# Fitting a nanobody to an aromatic surface of a cyclophilin-like protein

The surface this nanobody covers is a patch of β-strands rich in tyrosine, phenylalanine and tryptophan, with polar and charged side chains among the rings and in the adjoining loops. It belongs to a cyclophilin-like domain-containing protein.

Target sequence: MSLALIINGTTLHVTLANNSSAEELKKKLSSGNVTINMKDYSNFEKVGDLGFSLPTNDEDIHTDFGDLILYEGHYFVIYYDKNHWNFTKIGKIQNISQNELKKLLGSGNVTVTLKLGSN

Starting nanobody: QVQLVESGGGVVQPGRSLRLSCAASGFIFINTTMGWYRQAPGKQRELVASIIISSGNTYYADSVKGRFTISRDNSKNTMYLQMNSLKPEDTAVYYCAKSDKYYIEDRVDVWGQGTQVTVSS

Backbone model:
């Protein structure tokens, strides 16, 4: 079972990381979709609070566009440019360019829905 | 033993520039987020700019975008704030801050003693 992000009516497919953080997120989503109000943080990420905590698996991570990050168990982060910190990787958005992702996310706040994917 | 020592404050006329420095010691500089806060009389201390030391990625408050530039020199464990086109409303005590958190606004771990910036017409 995969994960999907819904942004402005567009569905993006996510390859999940192989860790307990991603597994627990899948379990949470089996009980219903999660909608996150996300803010832009400078020019490289959108960040929002999950509204619940997940286990962390922090590593030294160099992010790029499409990376989905968990920070401190409750921040959900969508990267659309590069950064570097000790983060937990949740997954990566597939089949999108950086420019397409930036356009979809927009320059300000964005609401994102997480759901279990089909297939 | 963690220390943050600000310098470079002063009195200047509107439209002029100042450069603040924050010399840091006692911690692993590259593993932190650092920033400049300011506090005007009677107001709350507010974030002006921050920098992820490892990546160099920066954040600016709307009131200073295009006028202020935060930077760092990892070889000197020093953070800077270049303040151009200064306005009377920039008058405040400026504080260097460091955090072990990625988002500095979640928690500042250490504050400097502050340096006064006065922009008088």
């Amino acid at each position: 079972m995969s994960l999907a992000l819904i942004i402005n009516g567009t569905t993006l497919h996510v390859t999940l990381a192989n860790n307990s953080s991603a597994e627990e997120l899948k379990k949470k989503l089996s009980s219903g979709n999660v909608t996150i109000n996300m803010k832009d943080y400078s020019n490289f990420e959108k960040v929002g609070d999950l509204g619940f905590s997940l286990p962390t698996n922090d590593e030294d991570i160099h992010t790029d566009f499409g990376d989905l990050i968990l920070y401190e168990g409750h921040y959900f982060v969508i990267y659309y440019d590069k950064n570097h910190w000790n983060f937990t990787k949740i997954g990566k958005i597939q089949n999108i360019s950086q420019n397409e992702l930036k356009k979809l996310l927009g320059s300000g706040n964005v609401t994102v829905t997480l759901k279990l994917g089909s297939n | 033993q963690v220390q943050l020592v600000e310098s470079g404050g002063g009195v200047v006329q509107p439209g002029r520039s100042l450069r603040l420095s924050c010399a840091a010691s006692g911690f692993i500089f590259i593993n932190t987020t650092m920033g400049w806060y300011r506090q005007a009389p009677g107001k709350q201390r507010e974030l002006v700019a921050s920098i992820i030391i490892s990546s160099g990625n920066t954040y600016y408050a709307d009131s200073v975008k295009g006028r202020f530039t935060i930077s760092r020199d990892n070889s000197k464990n020093t953070m800077y704030l270049q303040m151009n086109s200064l306005k009377p409303e920039d008058t405040a005590v400026y504080y260097c801050a460091k955090s072990d958190k990625y988002y500095i606004e979640d928690r500042v771990d250490v504050w400097g003693q502050g340096t006064q910036v006065t922009v008088s017409s």

Residues are numbered sequentially along each chain, not by an antibody scheme. At the start, the binder's CDR2 loop meets target S42, F44 and K82 through W85. In CDR3, Y102 and Y103 lie among the target's rings, and K101 forms a salt bridge with target E72.

All structures and outcomes here are computed, and none is confirmed by experiment. Each variant mutates the working design, meaning the best nanobody so far.

## 1. I52A

I52A is predicted to enhance affinity. This CDR2 position keeps its contact with target W85 despite the smaller side chain. Binder N31 gains contact with W85 and binder Y59 with target Y41, while binder Y102 loses hydrogen bonds to target E45 and Y79. The benefit may come from the loops resettling. A52 enters the working design.

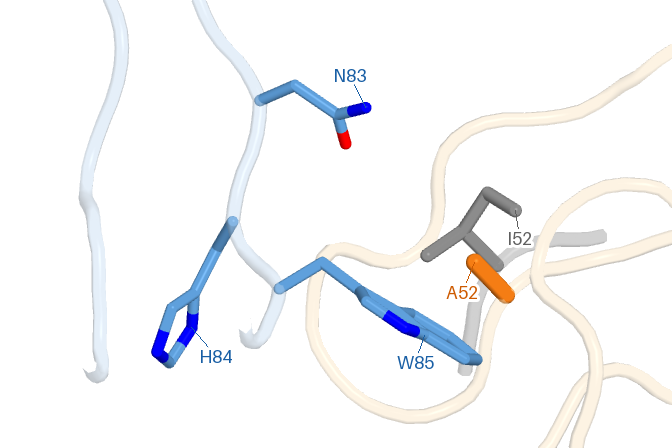
I52A with target N83, H84 and W85, showing the old side chain in gray, the new one in orange and target residues in blue. Throughout, dashed lines are the polar contacts of just the one model drawn; the text follows the consensus of the predictions, so the two can differ.

## 2. T32V

Versus the working design, T32V is probably the weaker binder in the model. Either CDR1 side chain only grazes target W85, but binder N31 loses its packing there and binder S54 its hydrogen bond to target H84. Position 32 may therefore act through loop shape. T32 stays.

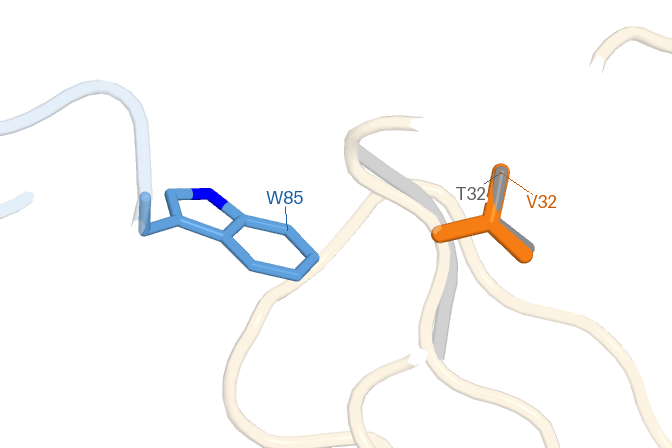
T32V beside target W85.

## 3. N31D, T33V, N57Q, T58H

Next to the working design, this variant is predicted to bind far worse. Binder V33 gains packing against target W85 as D31 withdraws, and H58 hydrogen-bonds to target S42. Binder Q57 contacts target Y41, abandoning F44, K82 and N83, while binder S54 loses target H84. The CDR2 losses may outweigh the gains, though no mutation is isolated. None is kept.

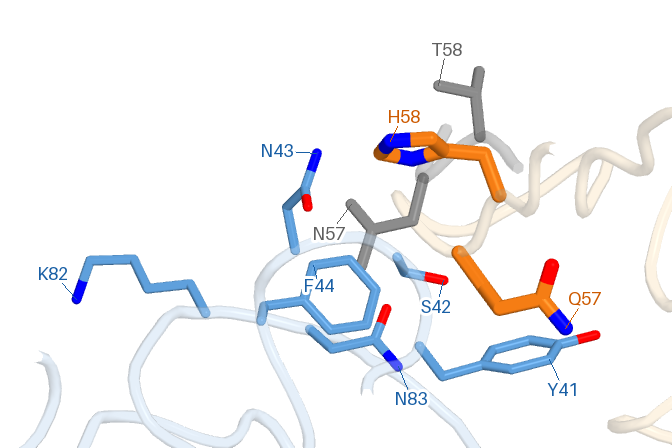
N57Q and T58H with target Y41, S42, F44, K82 and N83.

## 4. Y102S, D106T

This pair is predicted to reduce affinity sharply. Binder Y102 ordinarily lies against target Y41, Y71, N83 and W85, and binder D106 hydrogen-bonds to target Y75. The variant cannot be placed reliably. Plausibly, losing the ring costs more than is gained by removing a negative charge near target E72. Both are discarded.

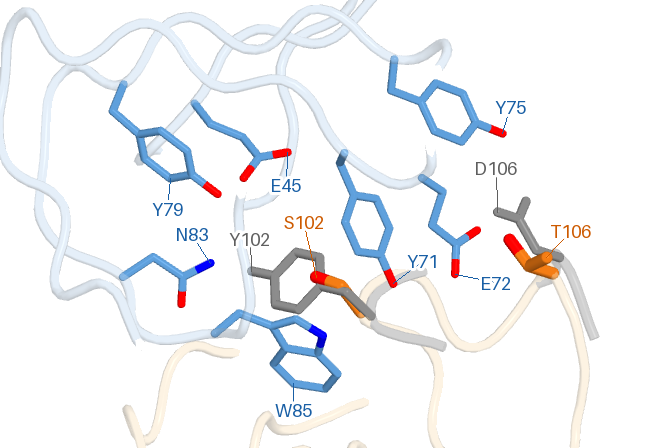
Y102S and D106T with target Y71, E72, Y75, N83 and W85.

## 5. T32S

Versus the working design, T32S is expected to be much the weaker binder. Serine, like threonine, hardly reaches target W85. Binder N31 loses its packing there, while binder Y102 gains contacts with target E45 and F87. These shifts do not explain so large a drop. T32 stays.

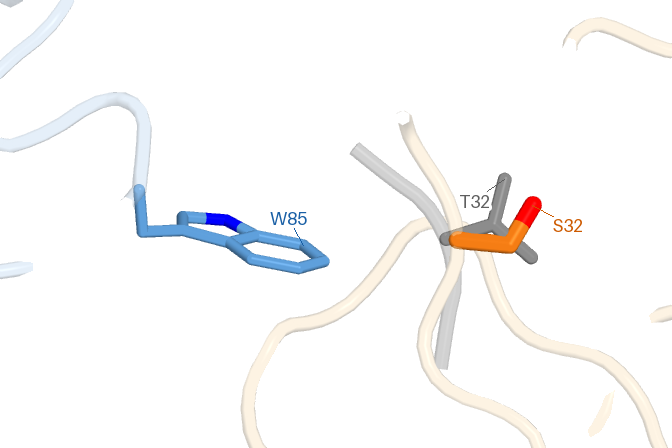
T32S beside target W85.

## 6. S55Y, T58L, D100L, Y103Q

This variant binds far worse than the working design in the prediction. It removes binder S55's hydroxyl, which bonds to target N83, and the Y103 ring, which lies against target Y41, E45, V47, Y71 and Y75. Binder T58 and D100 have little contact to lose. No dependable pose emerges, so lost aromatic packing is only a likely contributor. Nothing carries forward.

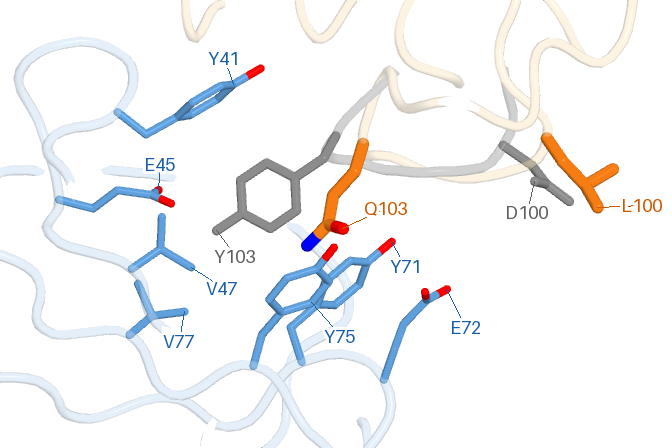
Y103Q and D100L laid onto the earlier design's pose, with target Y41, E45, V47, Y71 and Y75.

## 7. S54Y, Y59L, K101F, Y103W

The computed effect of this set is strongly affinity-reducing. Before mutation, binder S54 hydrogen-bonds to target H84, K101 pairs with target E72, and Y59 and Y103 touch target Y41. Phenylalanine cannot form a salt bridge, and the bulkier side chains may crowd the interface, but the new arrangement is uncertain. The set is dropped.

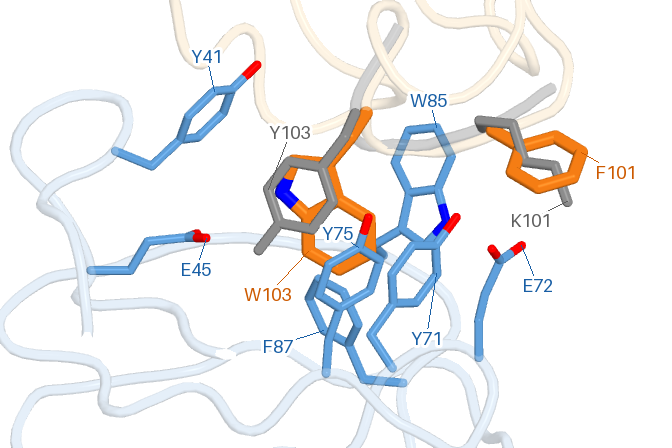
Y103W and K101F laid onto the earlier design's pose, with target Y41, E45, Y71, E72 and Y75.

## 8. T33K

Against the working design, T33K is predicted to be a far weaker binder. Binder T33 only brushes target W85, yet with lysine the complex has no trustworthy pose. A long, charged side chain may fit poorly so close to the ring. T33 stays.

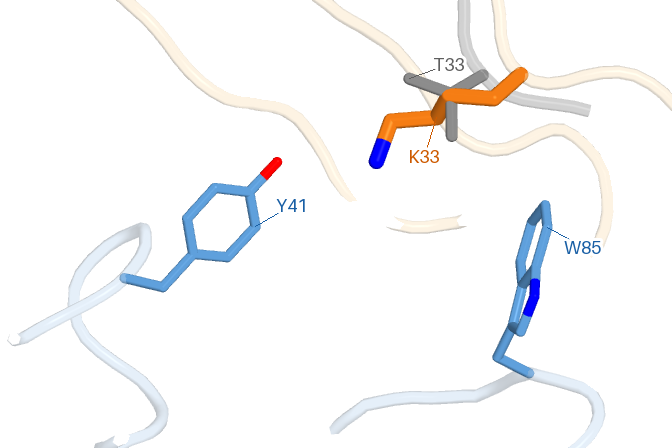
T33K with target Y41 and W85.

## 9. N57R, D100S

Next to the working design, this variant is modelled to bind better. Binder R57 retains contact with target F44 and the K82 backbone, and trades a hydrogen bond to N83 for a salt bridge with D81. Binder position 100 remains marginal to target Y71 and W85. Arginine's reach and charge offer an explanation, although removing the aspartate may also help. Both mutations are kept.

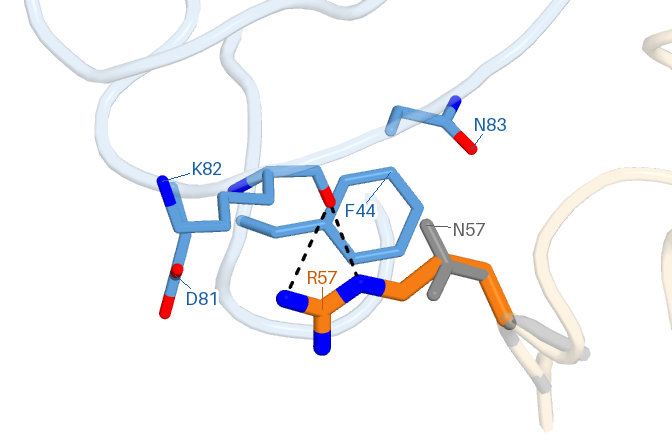
N57R with target F44, D81, K82 and N83.

## 10. Y102M

Y102M is predicted to reduce affinity. Methionine keeps the backbone hydrogen bond to target Y71 and nestles against Y71, W85 and F87. It gives up tyrosine's contacts with target F44 and N83, including the hydrogen bond to N83, which may matter in this sequence context. Y102 stays.

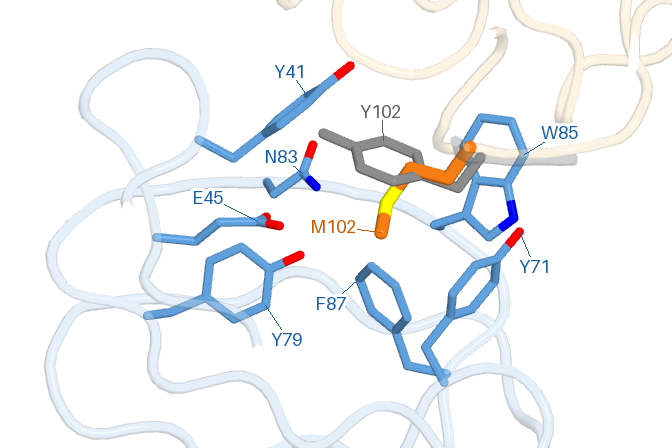
Y102M with target Y71, N83, W85 and F87.

## 11. A52I

Versus the working design, the reversion A52I is expected to be the weaker binder. Isoleucine makes fuller contact with target W85, but binder N31 loses that ring, binder Y59 shifts from target Y41 to S42, and binder S54's backbone loses its bond to target H84. Closer local packing apparently has costs elsewhere. A52 stays.

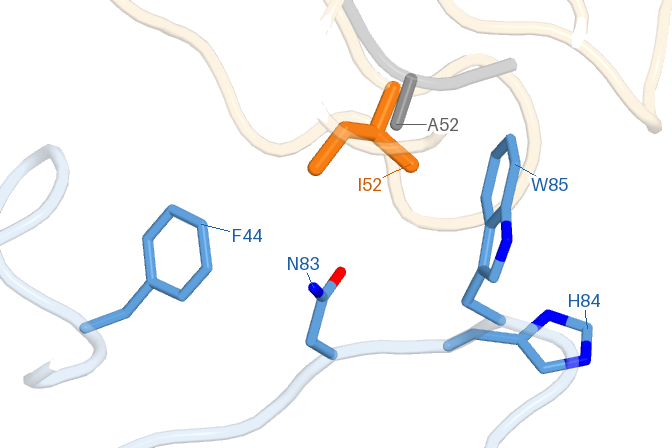
A52I with target F44, N83, H84 and W85.

## 12. I30P

I30P is predicted to bind about as well as the working design. Isoleucine skims target H84 and W85, and proline only W85, while binder N31 gains a hydrogen bond to target N86. This peripheral position seems to tolerate a rigid residue, but the mutation is not adopted.

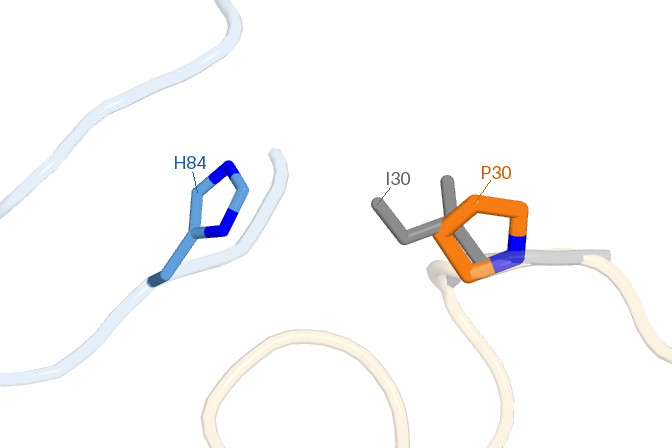
I30P beside target H84.

## 13. T32S, R57N

The prediction for this pair is a large loss of affinity. Binder N57 recovers the hydrogen bond to target N83 but forfeits the D81 salt bridge. Binder position 32 remains marginal, and N31 again loses its packing against target W85. Since T32S is also unfavorable alone, the salt bridge need not explain everything. Neither is kept.

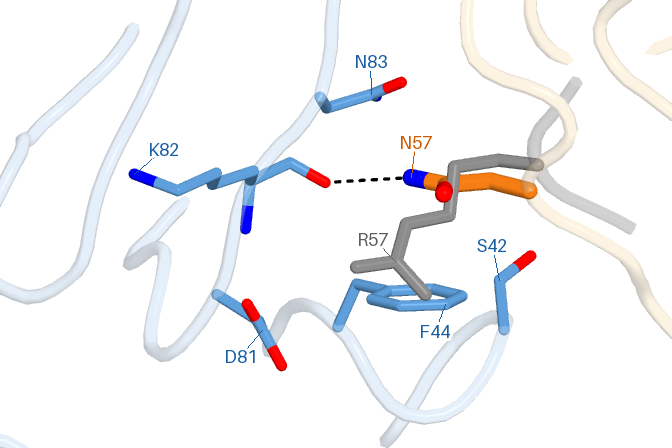
R57N with target F44, D81, K82 and N83.

## 14. S54D

Compared with the working design, S54D is modelled as a much weaker binder. Serine sits against target H84 and hydrogen-bonds to it through both side chain and backbone, whereas aspartate scarcely touches it. The site probably suits a small hydroxyl, which can donate a hydrogen bond as a carboxylate cannot. S54 stays.

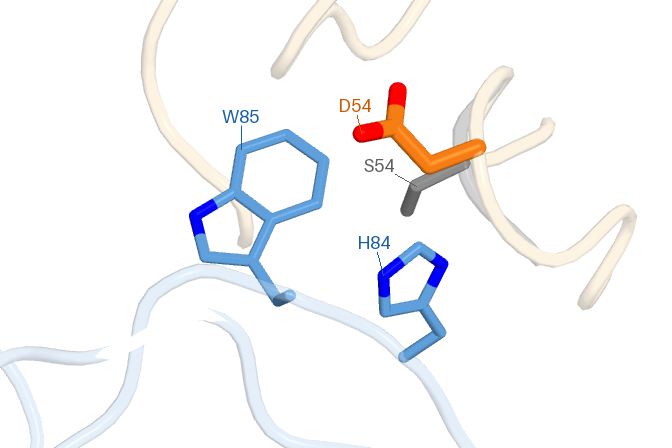
S54D with target H84 and W85.

## 15. N31M, T33I

Next to the working design, this variant is expected to bind far worse. Binder N31 normally rests against target W85, with T33 at the ring's fringe. Larger hydrophobic residues might disturb CDR1, but without a reliable pose the cause remains open. Both are discarded.

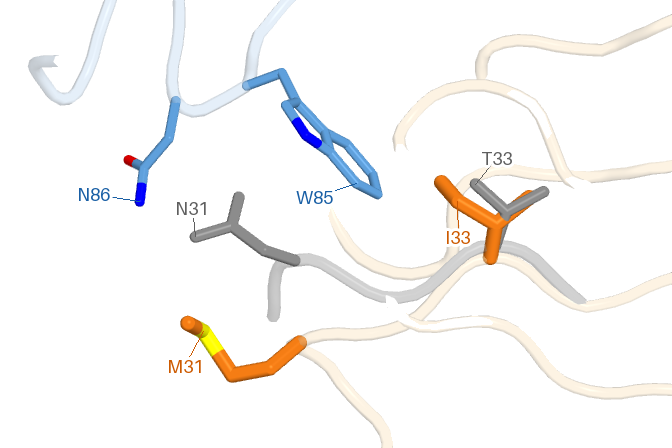
N31M and T33I laid onto the earlier design's pose, with target W85 and N86.

## 16. R57E, T58S

This pair is computed to be affinity-reducing. Binder S58 preserves the backbone hydrogen bond to target S42. Binder E57 still touches target F44 but loses the D81 salt bridge and the bond to K82's backbone. Placing an acid near D81 is the likelier cause, though it is not tested alone. Neither is kept.

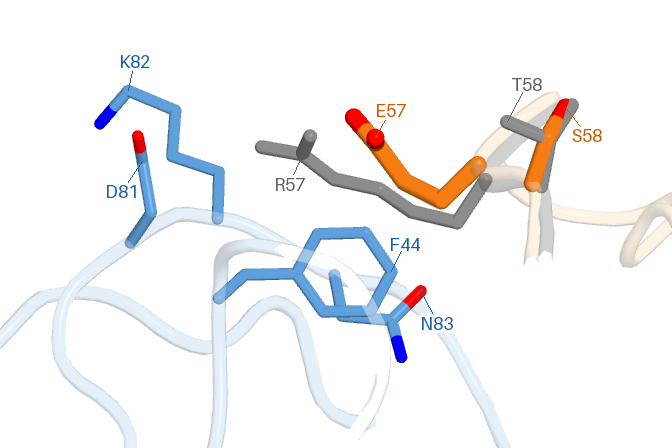
R57E and T58S with target F44, D81, K82 and N83.

## 17. T32S, A52I, Y59K, Y102M

Versus the working design, this variant is predicted to be the stronger binder. Binder I52 presses against target W85, which S32 only grazes, and M102 lies among target Y71, W85 and F87. Binder K59 keeps target Y41 and adds S42, while binder E105 gains packing and a hydrogen bond with Y41.

T32S, A52I and Y102M each fare worse alone, so their effects appear to depend on context. Y59K is never tested alone and cannot take sole credit. All four carry forward.

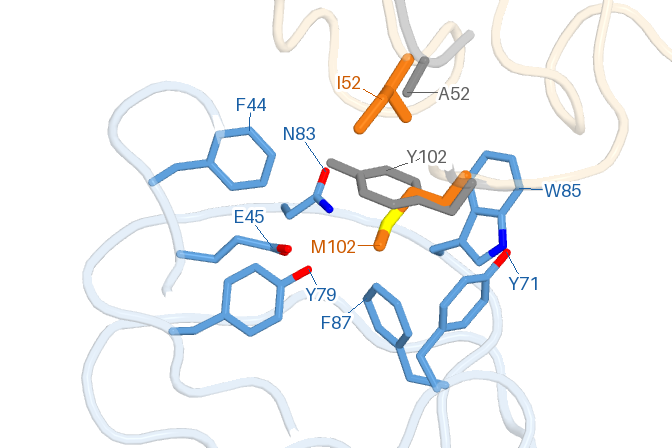
Y102M and A52I with target F44, Y71, N83, W85 and F87.

## 18. R57N, M102Q

Next to the working design, this variant is modelled to bind worse. Binder Q102 keeps methionine's aromatic neighbors and adds hydrogen bonds to target Y79 and N83. Binder N57 also bonds to N83 but loses target D81. The new bonds may not repay the lost salt bridge or the cost of burying an amide. Neither mutation is kept.

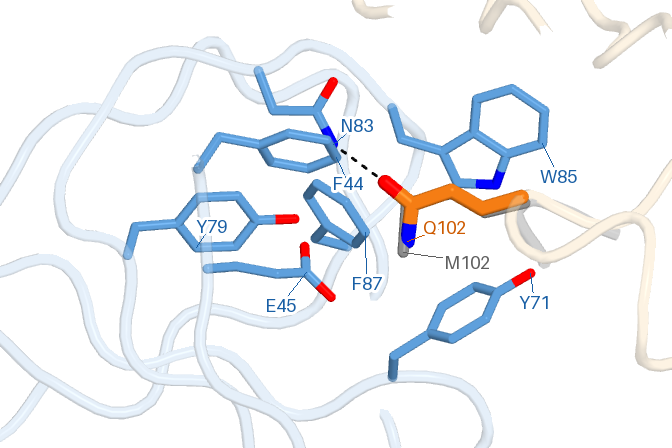
M102Q with target Y71, Y79, N83, W85 and F87.

## The resulting design

Variant 17 is the best overall and is predicted to bind far better than the start. It carries T32S, N57R, Y59K, D100S and Y102M, with position 52 back at isoleucine.

Final nanobody: QVQLVESGGGVVQPGRSLRLSCAASGFIFINSTMGWYRQAPGKQRELVASIIISSGRTKYADSVKGRFTISRDNSKNTMYLQMNSLKPEDTAVYYCAKSSKMYIEDRVDVWGQGTQVTVSS

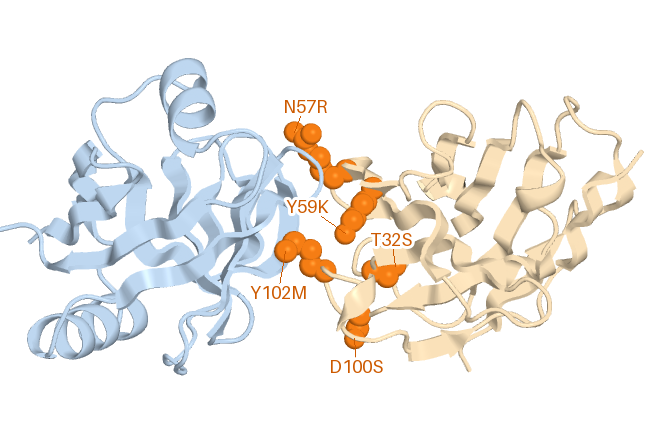
The final complex, with the target pale blue, the binder pale orange and side chains that differ from the start as orange spheres.

## What this target wants from a binder

In CDR3, the predictions favor large, mostly nonpolar side chains against the target's rings. Binder Y103 spans target Y41, V47, Y71 and Y75 and hydrogen-bonds to E45. Binder position 102 takes methionine or tyrosine, depending on context, against target Y71 and W85. Around them, binder K101, E105 and D106 make polar contacts with target E72, Y41 and Y75, respectively.

In CDR2, they favor small hydroxyl residues at 54 and 55 beside target H84 and N83, and arginine at 57 reaching target D81. Binder I52 and K59 are favored in combination with S32 and M102.

The predictions argue against acids at binder positions 54 and 57, lysine at 33, and lone changes at 32. Variants that replace Y103 or shrink position 102 to serine also fare badly, though always alongside other mutations.